The target is a nonstructural protein from Dulem virus 197, or possibly one domain of it.

Target sequence: MTIFAIYDLKAKKFVSYYVVDNTADFIRSIVSLVNSGKEENNLVKYSDEFELYKIGVIDSIDGSISALHELVGLLSDFRGAVAHV

The site combines helical residues (T23, A24, I27 and D77 to G80), strand residues (T2, K54 and E70 to G73) and a tail that includes A81, V82, H84 and V85. The binder is a nanobody, numbered sequentially along its chain rather than by an antibody scheme.

Starting nanobody: EVQLQASGGGFVQPGGSLRLSCAASGYTSDYGFMGWFRQAPGKEREFVSAISRSGDSVTYYADSVKGRFTISRDNSKNTVYLQMNSLRAEDTATYYCAPAYYFNLESGSMRPSYWGQGTQVTVSS

This is the structural model for those sequences.
């Protein structure tokens, strides 16, 4: 399993965490959210103030967690994005 | 972690052809795209081409290479190729391959997650 988190550039902290089985499906869902027009959601309204990170992986057999700090992208960049898989 | 090995560069005359290869090792299934960038001396790296990693092949090209370069993949070898035909002096650069989570249709490029070592392409008479 993979751990993703949203970084708030204004607050300078991580604010949301996601544990997912399928990274490609997750990326597709975030692209869809950013393009949804649902401006009541701050991630959509202020998409240029948030970044998506891959911050870890969880071994499904022994439960061990490995840390990562991989920037996926600024959420506003997802406005023009396609995510295949 | 993902490791990338770009190869196939060399010296070629204008109008000639080269085929670059990018072999990836490690877990690449998280990335929806593989692509090529190039960097000439004194310039920033620029997007060249991208291909979707799965499903039907979806390809993208920078305007400067359309019609001359063809990107392809062999998923059984976890390898991406760039066939470069009708080479010009302006194609002289170090070529890098990289994975990305998404392609941006508005910018006509992608945001690479990692860079491999580059391979030098030199086009001169």
């Amino acid at each position: 399993m993979t751990i993703f988190a949203i970084y708030d550039l204004k607050a300078k902290k991580f604010v949301s965490y996601y544990v997912v089985d399928n990274t490609a499906d997750f990326i597709r869902s975030i692209v869809s959210l950013v393009n949804s027009g649902k401006e009541e959601n701050n991630l959509v309204k202020y998409s240029d103030e948030f970044e998506l990170y891959k911050i870890g992986v969880i071994d499904s057999i022994d439960g061990s967690i490995s840390a990562l700090h991989e920037l996926v992208g600024l959420l506003s960049d997802f406005r023009g994005a396609v995510a295949h898989v | 972690e993902v490791q990338l090995q770009a190869s196939g560069g060399g010296f070629v005359q204008p109008g000639g052809s080269l085929r670059l290869s990018c072999a990836a090792s490690g877990y690449t299934s998280d990335y929806g795209f593989m692509g090529w960038f190039r960097q000439a001396p004194g310039k920033e790296r620029e997007f060249v081409s991208a291909i979707s990693r799965s499903g039907d092949s979806v390809t993208y090209y920078a305007d400067s290479v359309k019609g001359r370069f063809t990107i392809s993949r062999d998923n059984s070898k976890n390898t991406v190729y760039l066939q470069m035909n009708s080479l010009r002096a302006e194609d002289t650069a170090t070529y890098y391959c990289a994975p990305a989570y998404y392609f941006n249709l508005e910018s006509g490029s992608m945001r690479p997650s990692y860079w491999g070592q580059g391979t030098q392409v030199t086009v001169s008479s």

Its CDR1 loop reaches target T23, K54, E70 and the tail, CDR2 lies against target H84, and CDR3 spans target E70 to V82. Every structure and outcome here is computed, and nothing has been measured. Each round changes the incumbent, the best nanobody so far, and is compared with it.

What happens with G32N+Y101H? In CDR1, G32 grazes target H84, while Y101 in CDR3 lies against target T23, I27, E70 and V72 and hydrogen-bonds to E70. Predicted affinity decreases sharply, and no reliable pose emerges. Histidine may be too small and polar to replace tyrosine on this partly hydrophobic patch, though either change could be responsible.

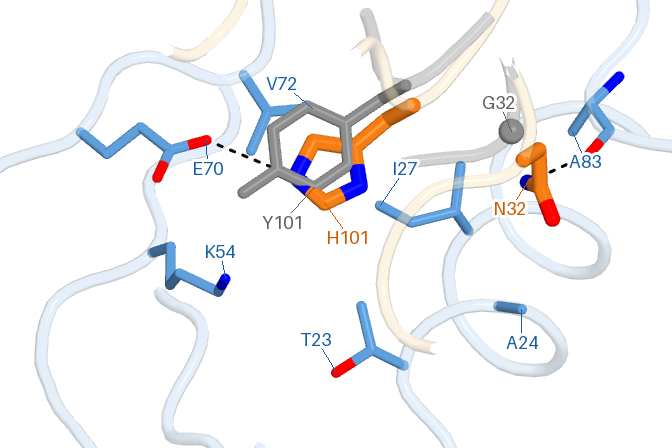
G32N+Y101H near target T23, A24, I27, E70 and V72, with old side chains gray, new ones orange and target residues blue. These views use one predicted model apiece and draw its polar contacts as dashes; the text follows the consensus of the predictions, so the two can differ.

How does Y102H+N104M fare? These CDR3 residues both hydrogen-bond to target D77; Y102 also rests on target F78 and A81, and N104 on G80. The variant is far inferior by the score, and the model cannot place it confidently. Methionine's side chain offers no hydrogen-bond donor and histidine covers less surface, so the hold on this helix probably suffers.

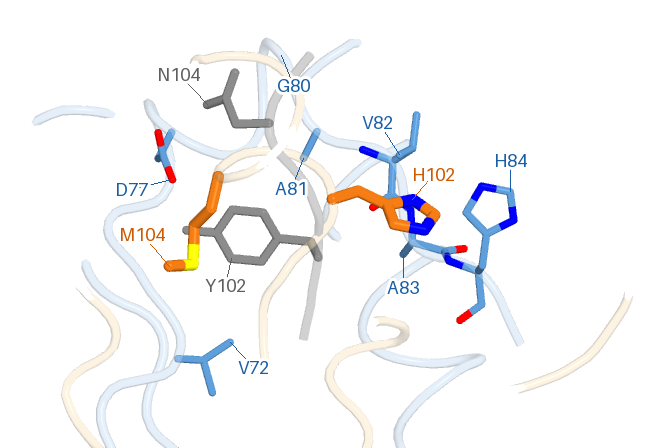
Y102H+N104M, laid onto the earlier design's pose, near target D77, G80 and A81.

And Y102I+F103A? Alongside Y102 and its contacts with target D77, F78 and A81, F103 pairs backbone to backbone with target V82. The combination is predicted to be strongly deleterious, leaving the pose uncertain. Alanine can still make a backbone bond, but isoleucine lacks tyrosine's hydroxyl, and removing both rings may unsettle the loop.

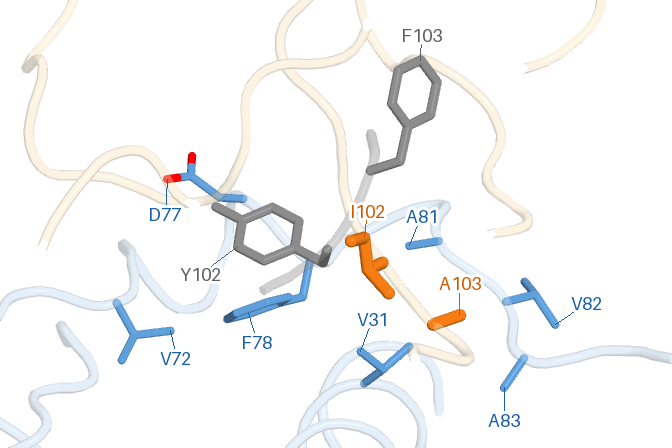
Y102I+F103A near target V72, D77, F78, A81 and V82.

What of G32M+N104L, replacing the glycine beside target H84 and the asparagine bonded to target D77? This nanobody is predicted to bind more weakly. M32 settles against target A24, A83 and V85, but L104 only leans on D77. Binder Y102 trades its bond to D77 for one to the target V72 backbone, and binder Y31 loses target E70. The added packing, and a new salt bridge from binder R111 to D77, apparently do not repay those losses.

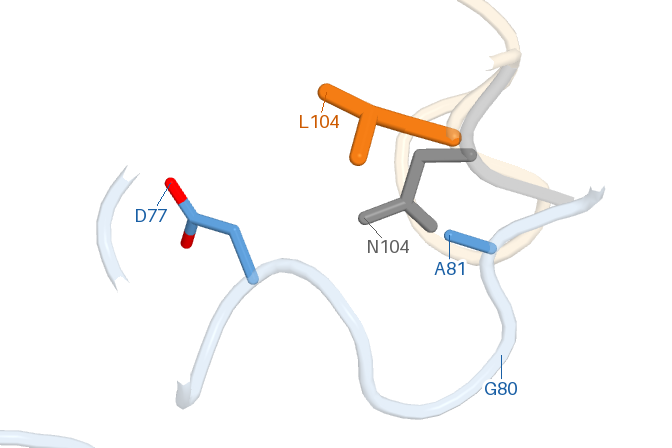
N104L near target D77, G80 and A81.

What does S107R+G108N do at two CDR3 positions with no lasting target contact? Predicted affinity increases, and this variant becomes the incumbent. R107 forms a salt bridge with target D77, N108 stays clear of the target, and the backbone of binder S54 gains a hydrogen bond to target H84. Pairing a positive charge with the acid is the likeliest explanation, although N108 could influence the loop's shape.

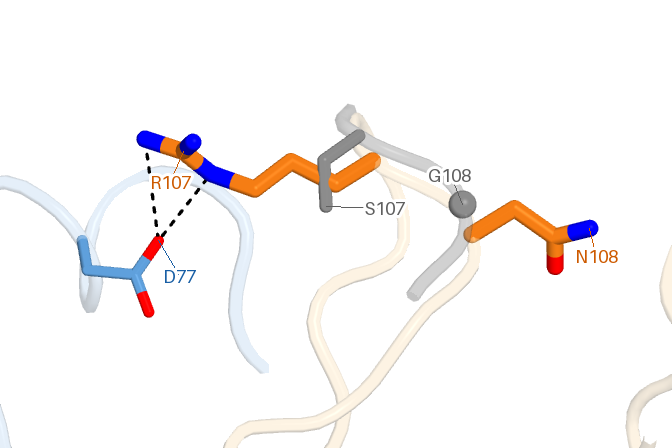
S107R+G108N with target D77.

Where does Y31I+R111K lead? Y31 in CDR1 touches and hydrogen-bonds to target E70, and R111 in CDR3 rests on target L71 and bonds to its backbone. By the score, the result is inferior. I31 makes no regular contact, and K111 shifts to target D77. Binder S113 also loses its bond to E70, and N104 its bond to the D77 side chain, suggesting that both acids are less well served.

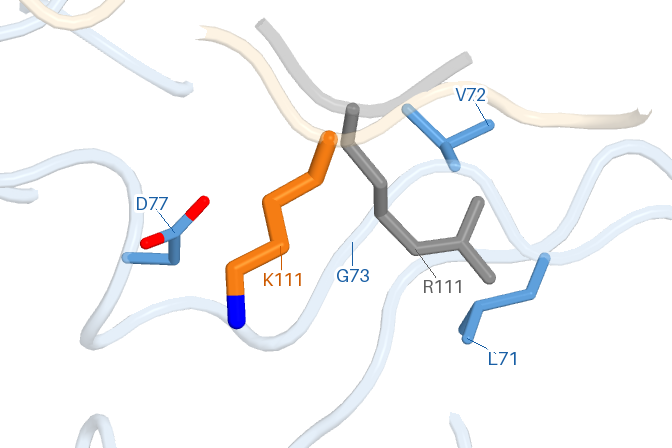
R111K near target L71, V72, G73 and D77.

How about Y27E+R111V? Binder Y27 in CDR1 only brushes target K54, while R111 holds the target L71 backbone. The pair is predicted to be neutral, so the incumbent stays. E27 finds no stable partner, despite the nearby lysine, and V111 skims target V72 and D77. The bond from arginine to L71 therefore seems dispensable, which points toward Y31I as the costlier change in the previous round.

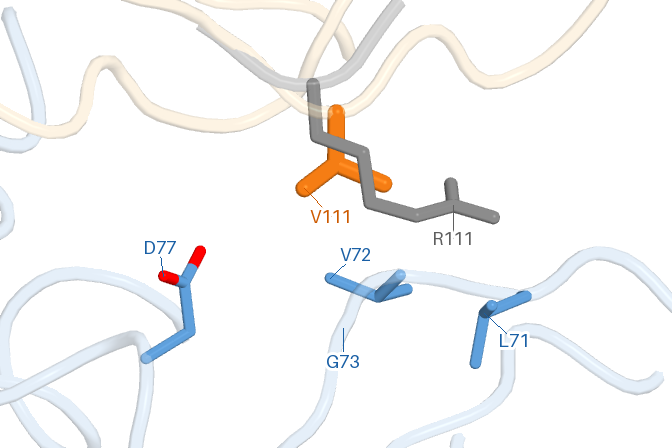
R111V near target L71, V72, G73 and D77.

What follows from S54T+N104L? Binder S54 in CDR2 bonds through its backbone to target H84, and N104 engages target D77 and G80. Much weaker binding is predicted, with no dependable pose. Leucine again removes an amide suited to D77, though threonine's branching may add a cost of its own.

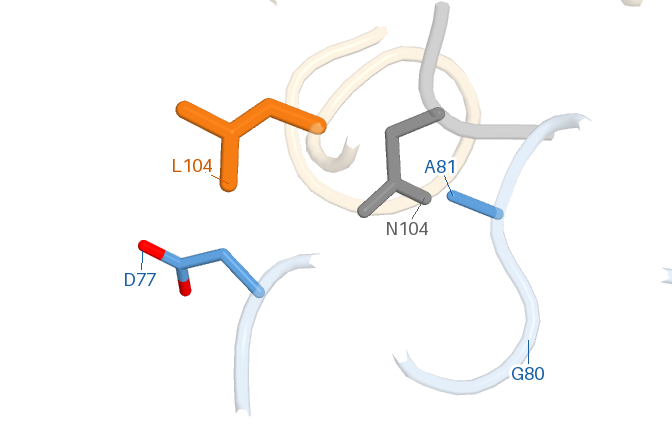
N104L beside target D77, G80 and A81.

What is the effect of D30Q+Y102H? In CDR1, D30 hydrogen-bonds to target T23 and forms a salt bridge with target K54; Y102 covers target V72, D77, F78 and A81. Predicted affinity decreases steeply, and the pose is unresolved. Glutamine gives up the charge that complements K54, but Y102H has accompanied a similar result before, so the cost of D30Q remains unknown.

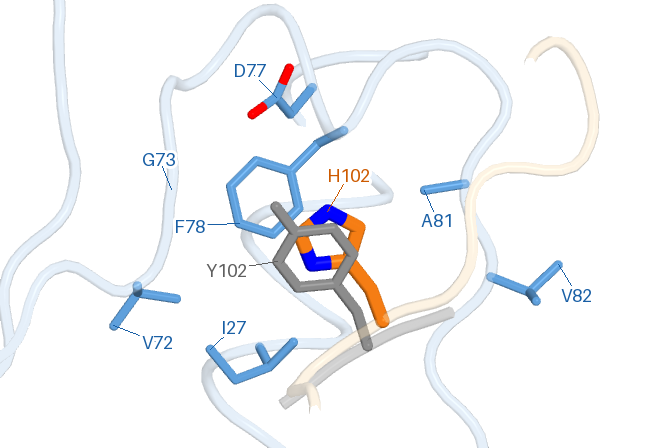
Y102H near target V72, D77, F78 and A81.

And if the pair is Y102G+L105Y? Besides Y102 on its patch around target F78, this involves L105, which touches target V82 and pairs with the target G80 backbone. The design is greatly inferior by the score and has no convincing placement. Glycine presumably empties the space the ring filled and loosens CDR3, obscuring whether tyrosine fits at 105.

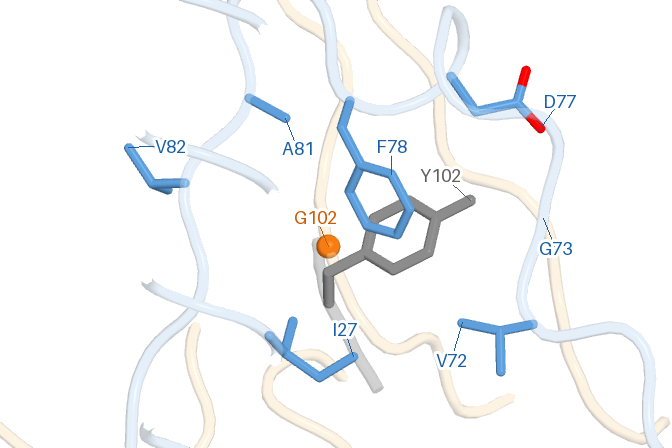
Y102G near target V72, D77, F78 and A81.

What comes of Y31F+S113G, where both original residues hydrogen-bond to target E70? The changes are predicted to be deleterious. F31 hardly reaches E70, and G113 makes no consistent contact. Each change removes a hydroxyl and no other bonds are reported to shift, which suggests that this carboxylate wants donors and that a ring alone is not enough.

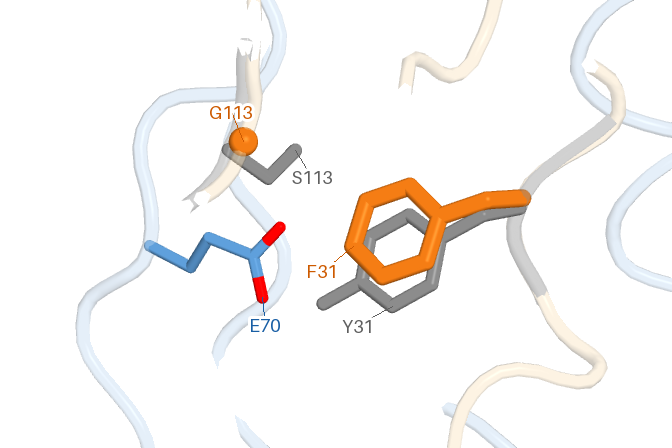
Y31F+S113G with target E70.

How does S54R+F103I compare, given that binder S54 and F103 use their backbones to bond to target H84 and V82, respectively? Predicted affinity decreases. R54 makes only glancing contact with target A24, H84 and V85, while I103 keeps the backbone pairing. Nearby, binder Y102 leaves target A81, and N104 exchanges the target D77 side chain and G80 for the R79 backbone. The phenyl ring may help position its neighbors, though the lost H84 bond could also matter.

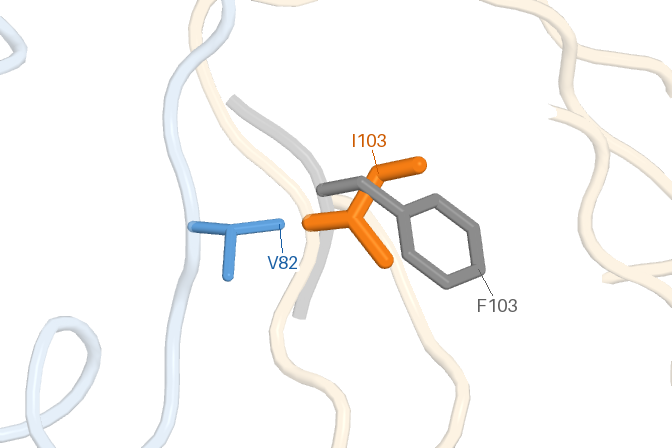
F103I with target V82.

What about F103Y+R107N, which alters the backbone partner of target V82 and the arginine paired with target D77? The variant is predicted to bind more weakly. Y103 preserves the backbone bond, but N107 is left at the edge of D77. Losing the salt bridge is the simplest explanation, and it agrees with the gain when arginine arrived.

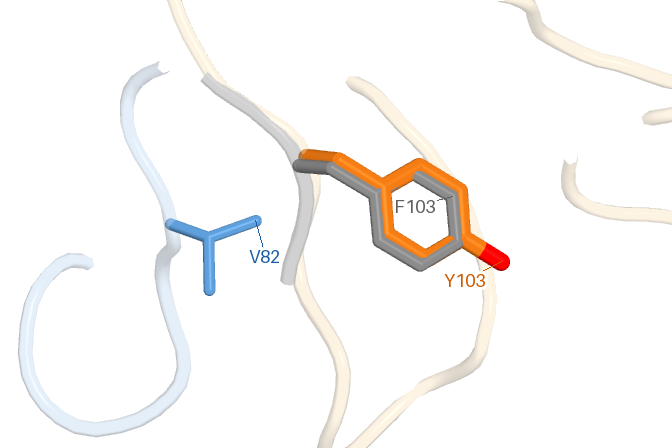
F103Y with target V82.

What does N104K+S113H bring? N104 bonds to both the side chain and backbone of target D77, and S113 bonds to target E70. This design is inferior by the score. K104 keeps the backbone bond but forms no salt bridge, and H113 turns to target L71 and V72. Binder Y102 loses D77 and Y101 loses target T23. Larger side chains appear to disturb the fit, so positive charge near D77 is not sufficient in itself.

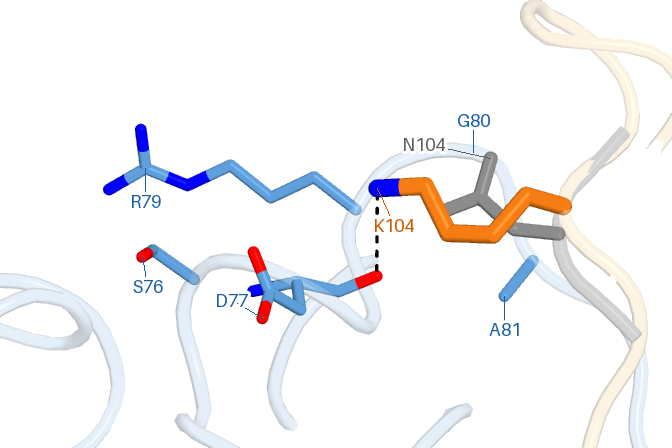
N104K near target S76, D77, R79 and G80.

How do things stand with G32D+R107Y? G32 lightly touches target H84, and R107 pairs with target D77. A large decrease in affinity is predicted. Y107 scarcely meets D77, while D32 presses against H84, which loses its contacts with binder F33, S52 and S54. The design probably pays for both the missing salt bridge and the rearranged tail.

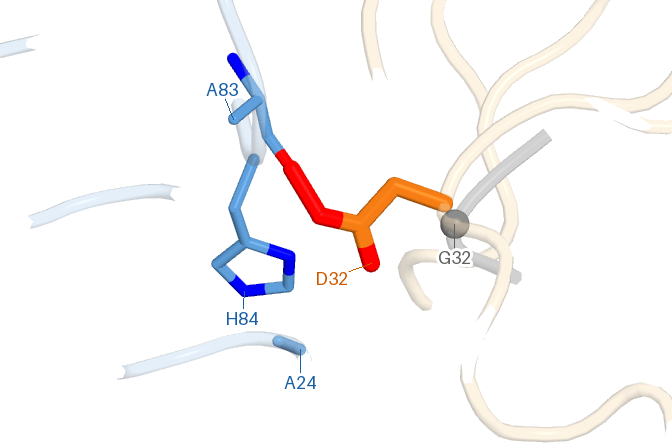
G32D near target A24, A83 and H84.

What might G32S+Y102A do to the glycine near target H84 and the tyrosine spanning target V72, D77, F78 and A81? It is predicted to be deleterious. S32 just brushes target A24 and H84, and A102 retains only F78. Binder N104 also lets go of target G80 and the D77 side chain. A methyl group seems unable to supply either tyrosine's coverage or its hydrogen bond.

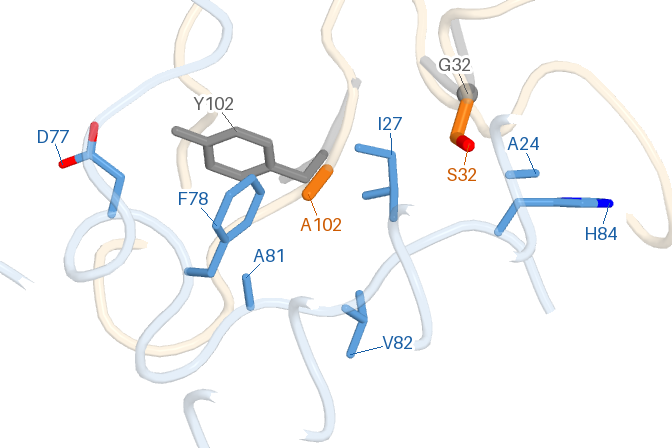
G32S+Y102A near target A24, D77, F78, A81 and H84.

Then what of F33Q+Y102W? F33 in CDR1 lies against target A83 and H84, and Y102 sits between target V72 and the D77 helix. The score rates this variant far inferior, and no trustworthy pose is found. Tryptophan is bulkier and lacks the hydroxyl, so aromatic character alone may not suffice at 102; the polar glutamine at 33 could contribute too.

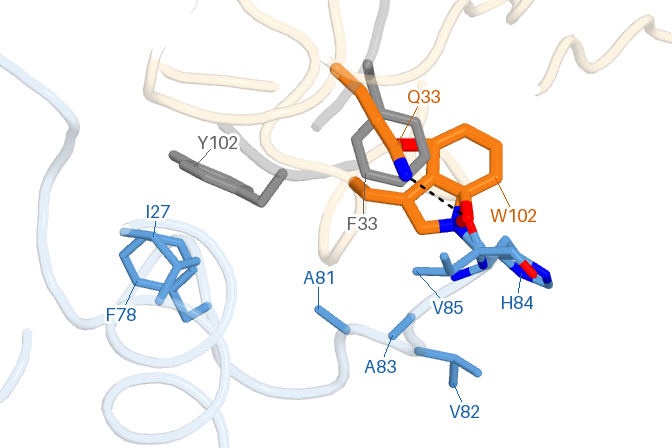
F33Q+Y102W near target F78, A81, V82, A83 and H84.

What results from F33I+R111N, replacing the ring on target A83 and H84 and the arginine on target L71? The nanobody is predicted to bind more tightly and takes over as incumbent. I33 still touches H84, and N111 bonds to the target V72 backbone. Binder S54 loses its bond to H84, but V58 now rests on that histidine and framework residue Y60 hydrogen-bonds to it. The smaller isoleucine may let the tail settle, while asparagine suits the strand's backbone; their contributions cannot be separated.

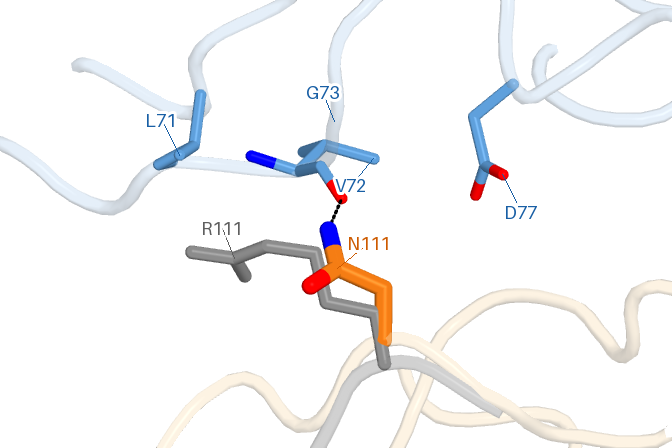
R111N near target L71, V72, G73 and D77.

What happens with G32T+S54N? G32 remains at the fringe of target H84, and binder S54 now bonds to the target V85 backbone. Predicted affinity increases, and both changes are kept. T32 nestles against target A24, and N54 bonds to the H84 backbone. Threonine may fill a small gap while asparagine secures the tail. Earlier substitutions at 32 had different partners and an earlier incumbent, so they do not show that threonine is uniquely suitable.

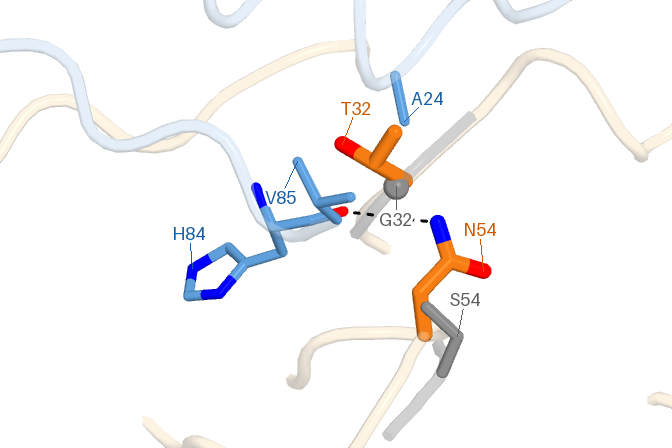
G32T+S54N near target A24, H84 and V85.

The best design overall carries G32T+F33I+S54N+S107R+G108N+R111N. It is far superior to the start by the score, and its interface is predicted with confidence.

Final nanobody: EVQLQASGGGFVQPGGSLRLSCAASGYTSDYTIMGWFRQAPGKEREFVSAISRNGDSVTYYADSVKGRFTISRDNSKNTVYLQMNSLRAEDTATYYCAPAYYFNLERNSMNPSYWGQGTQVTVSS

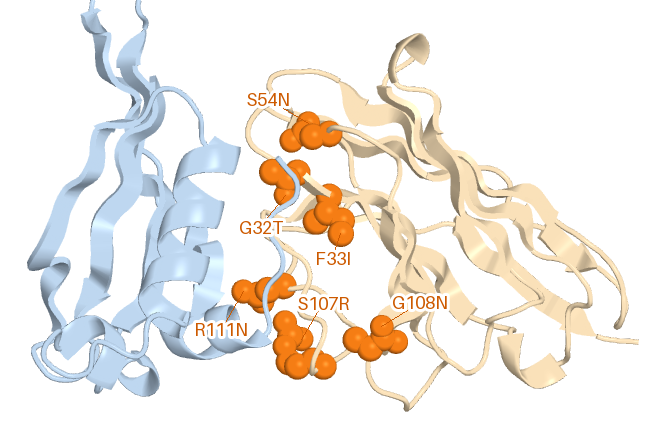
The whole final complex, with the target pale blue, the binder pale orange and side chains that differ from the start as orange spheres.

The predictions favor a binder that keeps tyrosines at 101 and 102, covering the hydrophobic surface around target I27, V72 and F78 while bonding to target E70 and D77. They favor further donors around those acids: binder Y31 and S113 for E70, and N104 with a positive R107 for D77. Binder D30 complements target K54, and the backbones of binder 103 and 105 pair with target V82 and G80. Around these, the favored design uses modest side chains: T32 against target A24, I33 and N54 near target H84, with framework Y60 in support, and N111 on the target V72 backbone.

Because changes came in pairs, individual preferences remain inferences. Still, the predictions argue against replacing binder Y102 with smaller or larger residues, putting hydrophobic or long side chains at 104, removing the charge at 107, or stripping away the hydroxyls that meet target E70.